Q: What surface does the binder cover? The target is a bacterial transposase IS200-like domain-containing protein, and the binder is a 63-residue minibinder.

Target: MLKRYEHRPAHLLLNNASYFITGSIYLKRHLLNDQLKEQLTALLQQTFTEFSWTLEHWVVLNNHYHLMAFSHKGEDLPKIIGRVHYQSGQLIRKAYPSNLPAWWNYWDYCPRDEKDYLIHLNYLLNNPVKHGYTKNLADYPFSSFHQHIEKVGRENLRRQFSDNPKYQSLILTEDDF

Starting binder: VRSLEDYRRLFDDMMEDEDYFSNEDLYRFYRAVKRYARRNGNEEARKLLRELEAVLRRRGILQ

Co-folded model of the target and the binder:
């Protein structure tokens, strides 16, 4: 069983690199309804673009998200995520008043090579099945799955999953309390 | 790495918004507190674990 490297607060912030990013609602509360998922996705897309990063893939579930993004300046990541969490947090607390923060921390990891990238991409894309939201990824709307399958084709996507099966045993430290 | 005070705060926060937590996430939190209490078996850690077990029993997650 592969163990995912834990997030480290004082590690090198890499430029021009792929980042696998996870953010969680505080205490993993299921606060993201469909409207909030749409608003969060738009904020993510807009904010990464403003910092010249490319948001390559995303999935947004009821209590967390996963992203694959290509950095411009790695040092921007805390600013990007901070802005998204601030703005979406206001929307979340408006919909669900609470004295608690909307968001917890985020975690980031730079895949080491193409195979590691594809393992994490498969994990991201399969997340709605993993968490029981759907049996068929085509039925879950809040994911870049639809854009990805259109781009690469159904057969190439099937091979992507079958050739990189280790996403099924990937354990992420952000799943711990 | 979380301290006992961190876990107590998280539990108290959970109880303020209990309705927004899935049983799966509550069970995962329970597993983390249980692991902590086994390593750090002081009286307050055991008390926190008992309080959390009571919540899980009320929700039907534990017998």
């Amino acid at each position: 069983m592969l163990k995912r490297y834990e997030h480290r607060p004082a590690h090198l912030l890499l430029n021009n690199a792929s980042y696998f990013i996870t953010g969680s609602i505080y205490l993993k509360r299921h606060l993201l309804n469909d409207q909030l998922k749409e608003q969060l996705t738009a904020l993510l897309q807009q904010t990464f673009t403003e910092f010249s990063w490319t948001l390559e893939h995303w999935v947004v579930l009821n209590n967390h998200y996963h992203l694959m993004a290509f950095s411009h300046k790695g040092e921007d990541l805390p600013k990007i995520i901070g802005r998204v969490h601030y703005q979406s947090g206001q929307l979340i607390r408006k919909a669900y008043p609470s004295n608690l923060p909307a968001w917890w921390n985020y975690w980031d990891y730079c895949p080491r090579d193409e195979k590691d990238y594809l393992i994490h991409l498969n994990y991201l894309l399969n997340n709605p099945v993993k968490h029981g939201y759907t049996k068929n990824l085509a039925d879950y709307p809040f994911s870049s799955f639809h854009q990805h399958i259109e781009k690469v084709g159904r057969e190439n996507l099937r091979r992507q999953f079958s050739d990189n099966p280790k996403y099924q045993s990937l354990i992420l430290t952000e799943d711990d309390f | 790495v979380r301290s006992l005070e961190d876990y107590r705060r998280l539990f108290d926060d959970m109880m303020e918004d209990e309705d927004y937590f899935s049983n799966e996430d509550l069970y995962r939190f329970y597993r983390a507190v249980k692991r902590y209490a086994r390593r750090n078996g002081n009286e307050e850690a055991r008390k926190l674990l008992r309080e959390l077990e009571a919540v899980l029993r009320r929700r039907g997650i534990l017998q």

A: Mostly loops: the target's stretch from Tyr26 to Leu31, a segment from Tyr96 to Leu100, and the tail ending in Phe177, along with Trp104 on a strand. The structures and binding outcomes here are all computed, and none is a measurement.

Q: In the first step, is binding gained or reduced with Y7W + D17T + R28Y + F29W?

A: Neither; it's predicted to be about unchanged. Trp7, Tyr28 and Trp29 all lie against target Phe177, with Tyr28 also reaching Glu174 and Trp29 reaching Leu27. But Thr17 gives up the salt bridge to target Arg29 and the hydrogen bond to Ser98. Gains and losses may cancel, and the starting design remains the baseline.

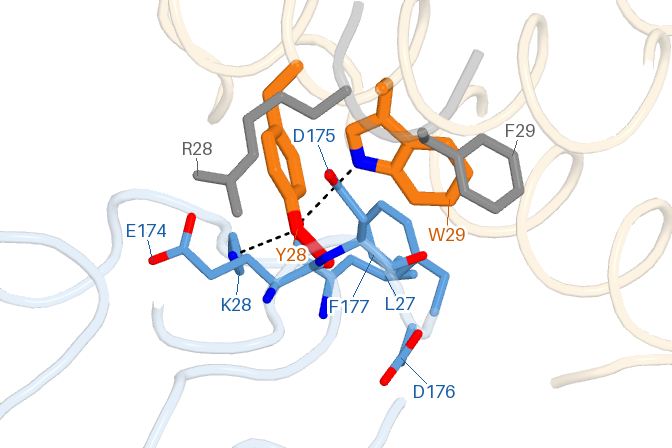
R28Y + F29W near target Leu27 and Phe177, with old side chains gray, new ones orange and target residues blue. Throughout, dashed lines are the polar contacts of just the one model drawn; a bond that most other predictions lack is treated as absent in the text.

Q: How should Y20L rank against the baseline?

A: Level with it in the predictions, so it is not kept. In the binder's loop, leucine loses tyrosine's contact with target Tyr96 but retains Arg29, Leu31 and the backbone hydrogen bond to His30. The ring seems dispensable.

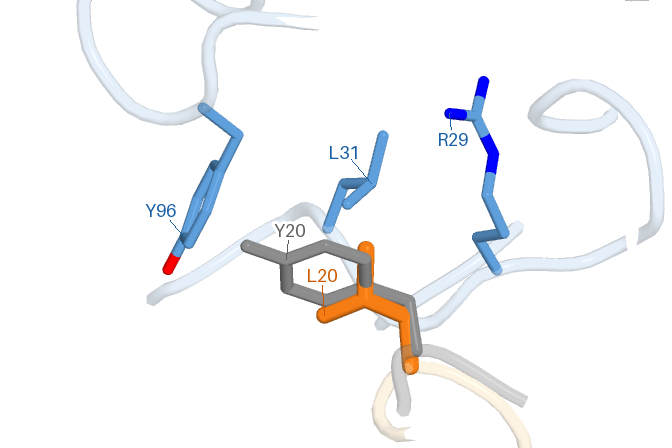
Y20L with target Arg29, Leu31 and Tyr96.

Q: Does E16Q lose or gain affinity?

A: It gains predicted affinity and becomes the baseline. Glu16, in the first helix, has no steady partner, whereas Gln16 rests against target Leu100. A neutral amide is probably easier than a charge to place beside a leucine.

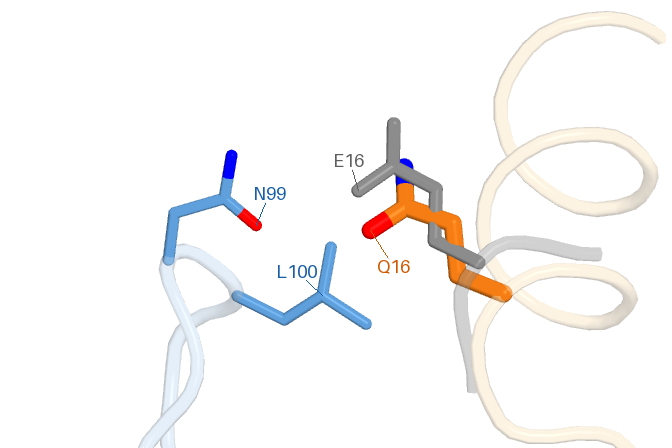
E16Q beside target Asn99 and Leu100.

Q: Is Y20W predicted to be an improvement?

A: No, it falls behind. Tryptophan touches the same target Arg29, Leu31 and Tyr96, but the backbone hydrogen bond to His30 disappears. The bigger ring may push the binder's loop out of place.

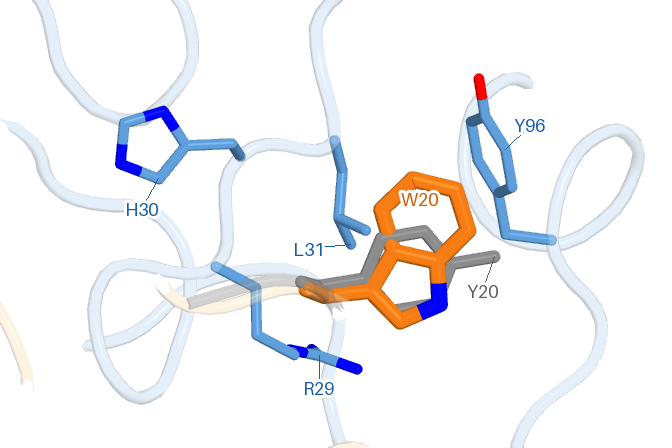
Y20W among target Arg29, His30, Leu31 and Tyr96.

Q: Say we put in V1I + L10G + F29L + R35K. Gain, loss, or no real change?

A: A large predicted loss, with no reliable bound arrangement. Glycine removes the side chain that fits against target Tyr26, Leu27 and Trp104, and may loosen the first helix. Leu29 also replaces a ring that meets target Phe177. Both are plausible causes, but neither is isolated.

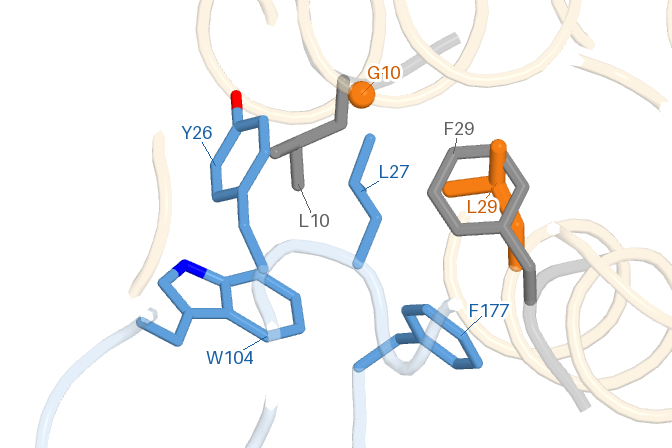
L10G + F29L overlaid on the baseline pose, with target Tyr26, Leu27, Trp104 and Phe177.

Q: Is binding impaired by M14Q + F29L?

A: Yes, severely in the model, which cannot place the binder with confidence. In the baseline, Met14 touches target Leu27 and Phe177, and Phe29 also meets Phe177. A polar amide and a smaller side chain together probably weaken this hydrophobic cluster.

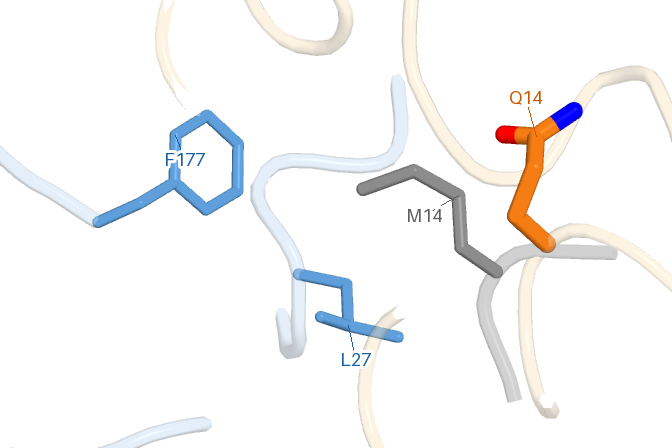
M14Q overlaid on the baseline pose, with target Leu27 and Phe177.

Q: Is binding gained or reduced with Y20N?

A: Reduced, by prediction. Asparagine keeps target Arg29, Leu31 and the His30 backbone bond while losing Tyr96. Leucine does the same at no cost, so the likelier problem is polarity against a largely nonpolar surface.

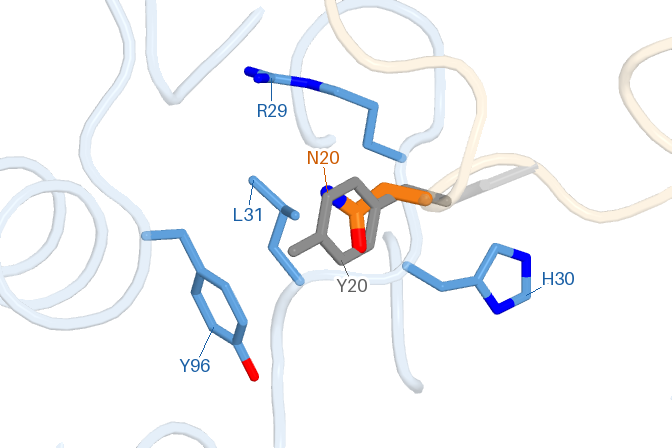
Y20N with target Arg29, His30, Leu31 and Tyr96.

Q: Where does L10M + Y20L rank?

A: Above the baseline in predicted binding, and both substitutions are carried forward. Met10 keeps target Leu27 and Trp104 and trades Tyr26 for Phe177, while Leu20 holds all of tyrosine's contacts. Since Y20L alone is neutral on an earlier baseline, the longer, flexible methionine may be responsible, though it is never tried alone.

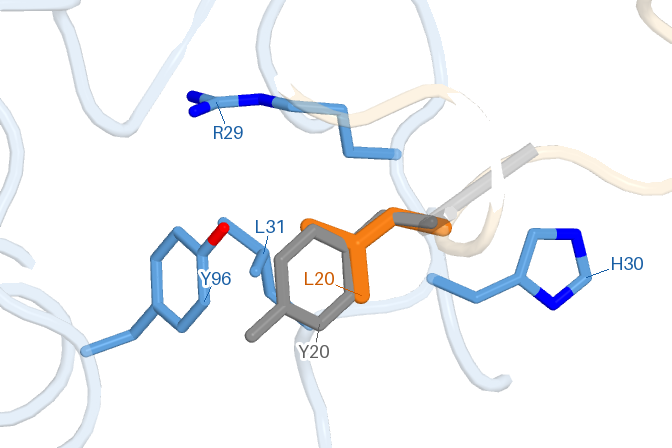
Y20L beside target Arg29, His30, Leu31 and Tyr96.

Q: Does V1M lose or gain affinity?

A: Neither, as modelled, and the baseline stays. Neither residue at the binder's tip holds a steady target contact. A salt bridge from binder Arg35 to target Asp176 appears, without evident benefit.

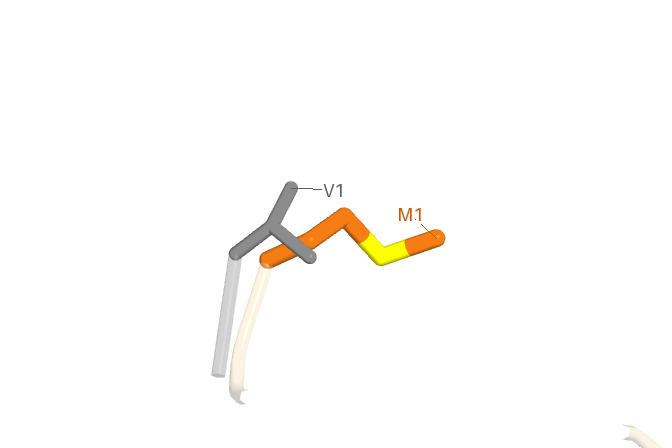
V1M, with no target residue near enough to draw.

Q: Is R2E + D17K + S22E + F29I expected to improve things?

A: No, it is predicted to be far worse, with no dependable pose. Arg2 and Phe29 both contact target Phe177 in the baseline, and Asp17 pairs with target Arg29, which lysine should repel. Glu22 adds a charge near target His30. The blame cannot be divided.

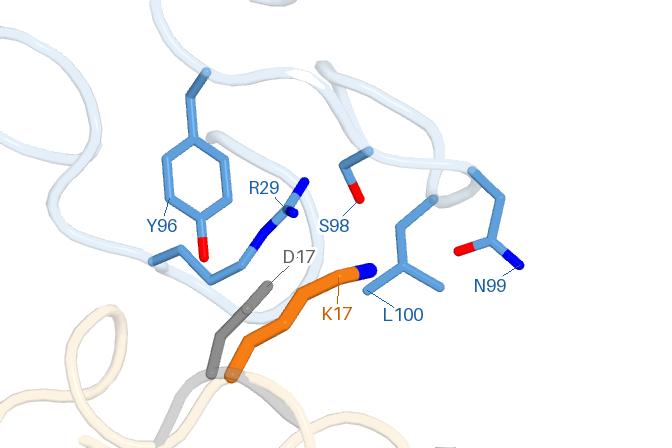
D17K overlaid on the baseline pose, with target Arg29, Tyr96, Ser98 and Leu100.

Q: Say we make D17I. Gain, loss, or no real change?

A: A predicted loss. The salt bridge to target Arg29 and a hydrogen bond to Tyr96 go, and isoleucine only grazes Leu27 and Leu100. Binder Leu20 also loses its hold on Arg29, His30 and Leu31. The acid probably helps anchor the loop, although the earlier combination containing Thr17 manages without it.

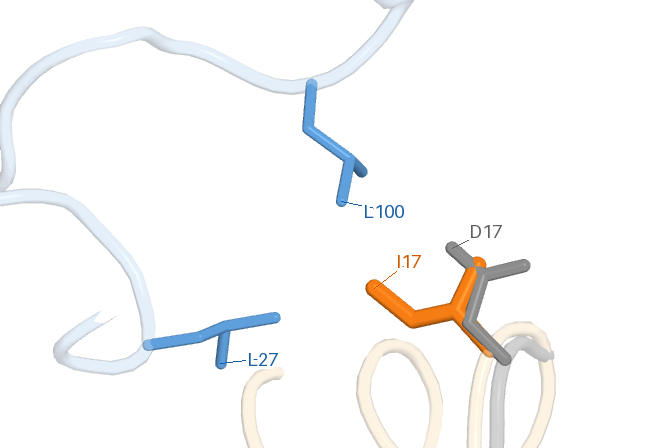
D17I near target Leu27 and Leu100, with the old binder overlaid on the new pose.

Q: Does D17E impair binding?

A: No, predicted binding is preserved, and the baseline stands. The longer acid keeps the salt bridge to target Arg29, reaches Leu100 and hydrogen-bonds to Ser98 instead of Tyr96. Binder Leu20 and Asp25 lose their hydrogen bonds to target His30, perhaps offsetting this.

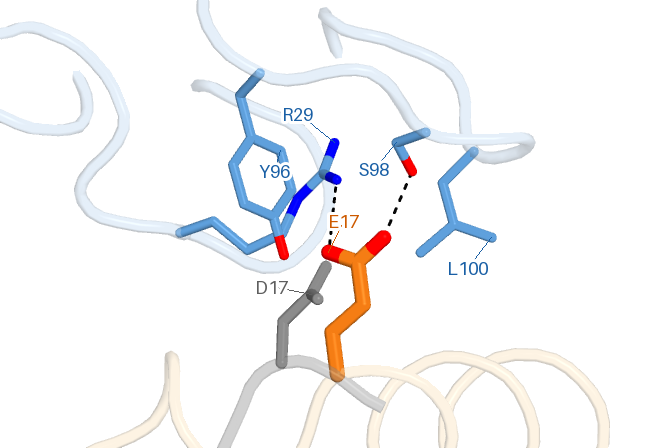
D17E with target Arg29, Tyr96, Ser98 and Leu100.

Q: Is binding gained or reduced with F29Q?

A: Greatly reduced in the prediction, leaving no trustworthy pose. This substitution alone removes the ring that the second helix sets against target Phe177. Given that the combination with Trp29 holds up and those with leucine or isoleucine do not, the position appears to need an aromatic.

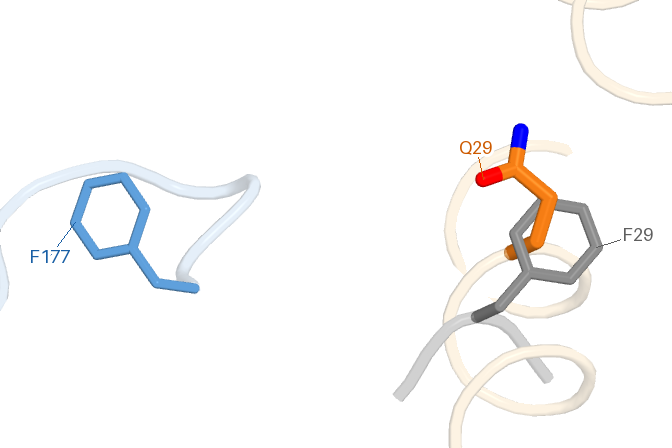
F29Q beside target Phe177.

Q: How should F21K rank?

A: Far below the baseline, as computed. Lysine still touches target Leu27 and Arg29, and binder Asp17 loses some contact with Arg29, which hardly explains so large a drop. A positive charge beside that arginine is a plausible cause.

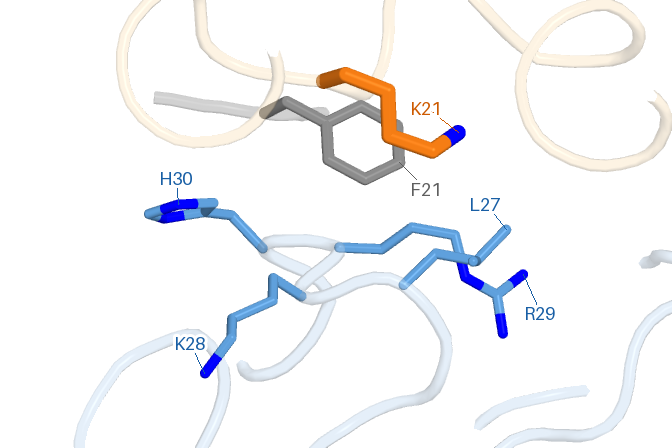
F21K with target Leu27, Lys28, Arg29 and His30.

Q: Does S22A lose or gain affinity?

A: It gains in the model and is the new baseline. Serine only brushes target His30, while alanine settles against it, perhaps because a methyl suits the ring better than a hydroxyl. Elsewhere, binder Glu24 bonds to target His131, Asp25 meets Phe177 and Arg35 pairs with Asp176, though Arg2 and Asp25 each lose a hydrogen bond.

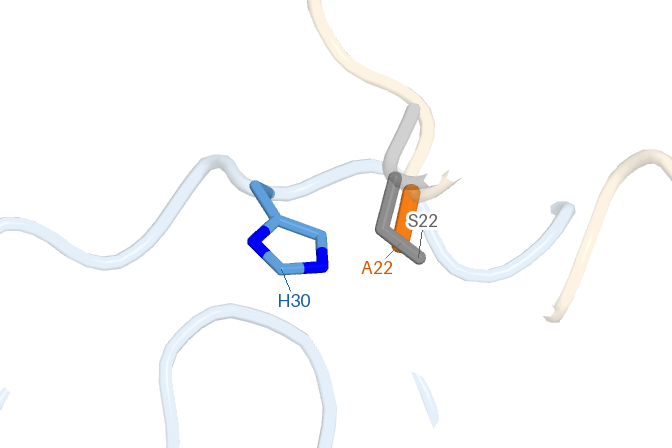
S22A next to target His30.

Q: Is D25F + F29V predicted to be an improvement?

A: No, it is a major setback, with no credible complex. Asp25 lies against target Lys28 and Phe177 and hydrogen-bonds to Asn63, which a phenylalanine side chain cannot do. Valine also removes the ring at binder position 29, so the cost of D25F itself is unknown.

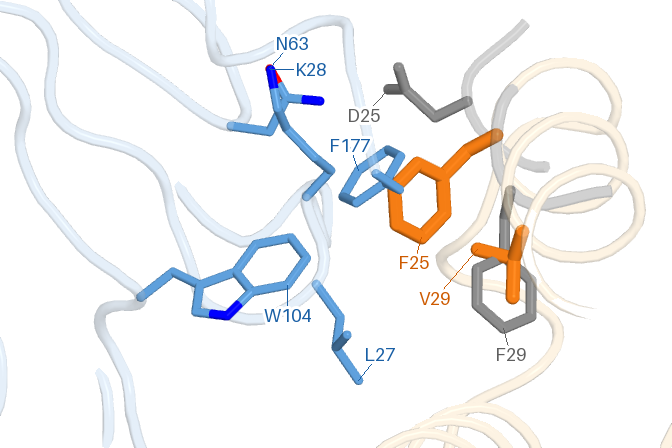
D25F + F29V overlaid on the baseline pose, with target Leu27, Lys28, Asn63, Trp104 and Phe177.

Q: Say we introduce R2E alone. Gain, loss, or no real change?

A: A computed loss. Arg2 rests on target Phe177, whereas glutamate leaves it and only skims target Met1. The target's acidic tail may repel the new negative charge.

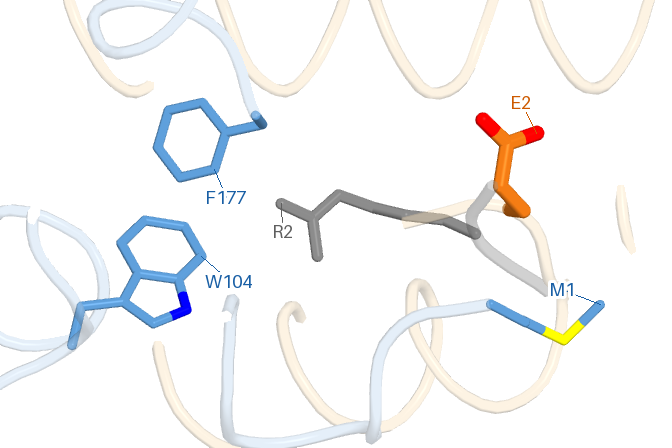
R2E with target Met1, Trp104 and Phe177.

Q: Is binding impaired by D19H?

A: No, it's predicted to hold level, and the baseline is unchanged. Neither side chain at this loop position engages the target steadily.

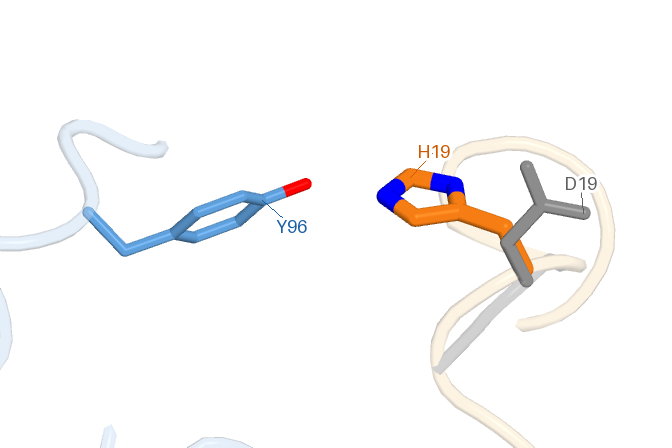
D19H near target Tyr96.

Q: Is binding gained or reduced with V1M + D6E + D17E + F21V?

A: Gained, by prediction, and all four are kept. Glu17 retains the salt bridge to target Arg29 and adds Tyr96, Leu100 and a hydrogen bond to Ser98. Val21 touches target Leu27 and Arg29 more lightly than phenylalanine, and binder Met1 and Glu6 have no steady partners. V1M and D17E are each neutral alone on an earlier baseline, so no single substitution can be credited.

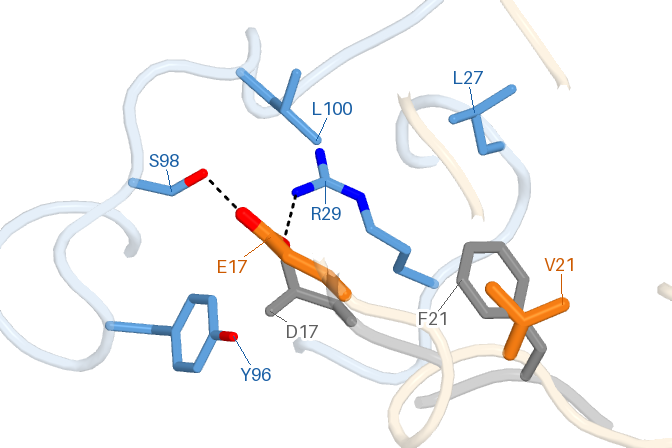
D17E + F21V with target Leu27, Arg29, Tyr96, Ser98 and Leu100.

Q: Which design is best overall?

A: This last one, carrying V1M + D6E + L10M + E16Q + D17E + Y20L + F21V + S22A. Its predicted binding is far better than the starting design's, and its modelled interface is confident.

Final binder: MRSLEEYRRMFDDMMQEEDLVANEDLYRFYRAVKRYARRNGNEEARKLLRELEAVLRRRGILQ

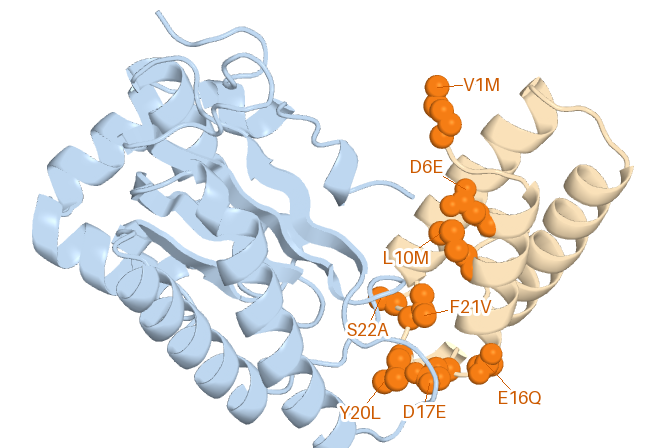
The final complex, with the target pale blue, the binder pale orange and side chains that differ from the start as orange spheres.

Q: What does this target want from a binder?

A: The predictions favor a hydrophobic cluster around target Leu27, Trp104 and Phe177, supplied by binder Met10, Met14 and an aromatic at 29, with Arg2 alongside. In the binder's loop, they favor an acid at 17 for target Arg29, leucine or tyrosine at 20, an uncharged nonpolar residue at 21 and alanine at 22. Gln16 is preferred to glutamate, although its contact with target Leu100 does not last. Binder Asp13 and Asp25 hydrogen-bond to target Tyr26 and Asn63, but neither is tested alone, while positions 1 and 19 look tolerant.

The predictions argue against losing the ring at binder position 29, and against lysine at 21, isoleucine at 17, tryptophan or asparagine at 20, and glutamate at 2.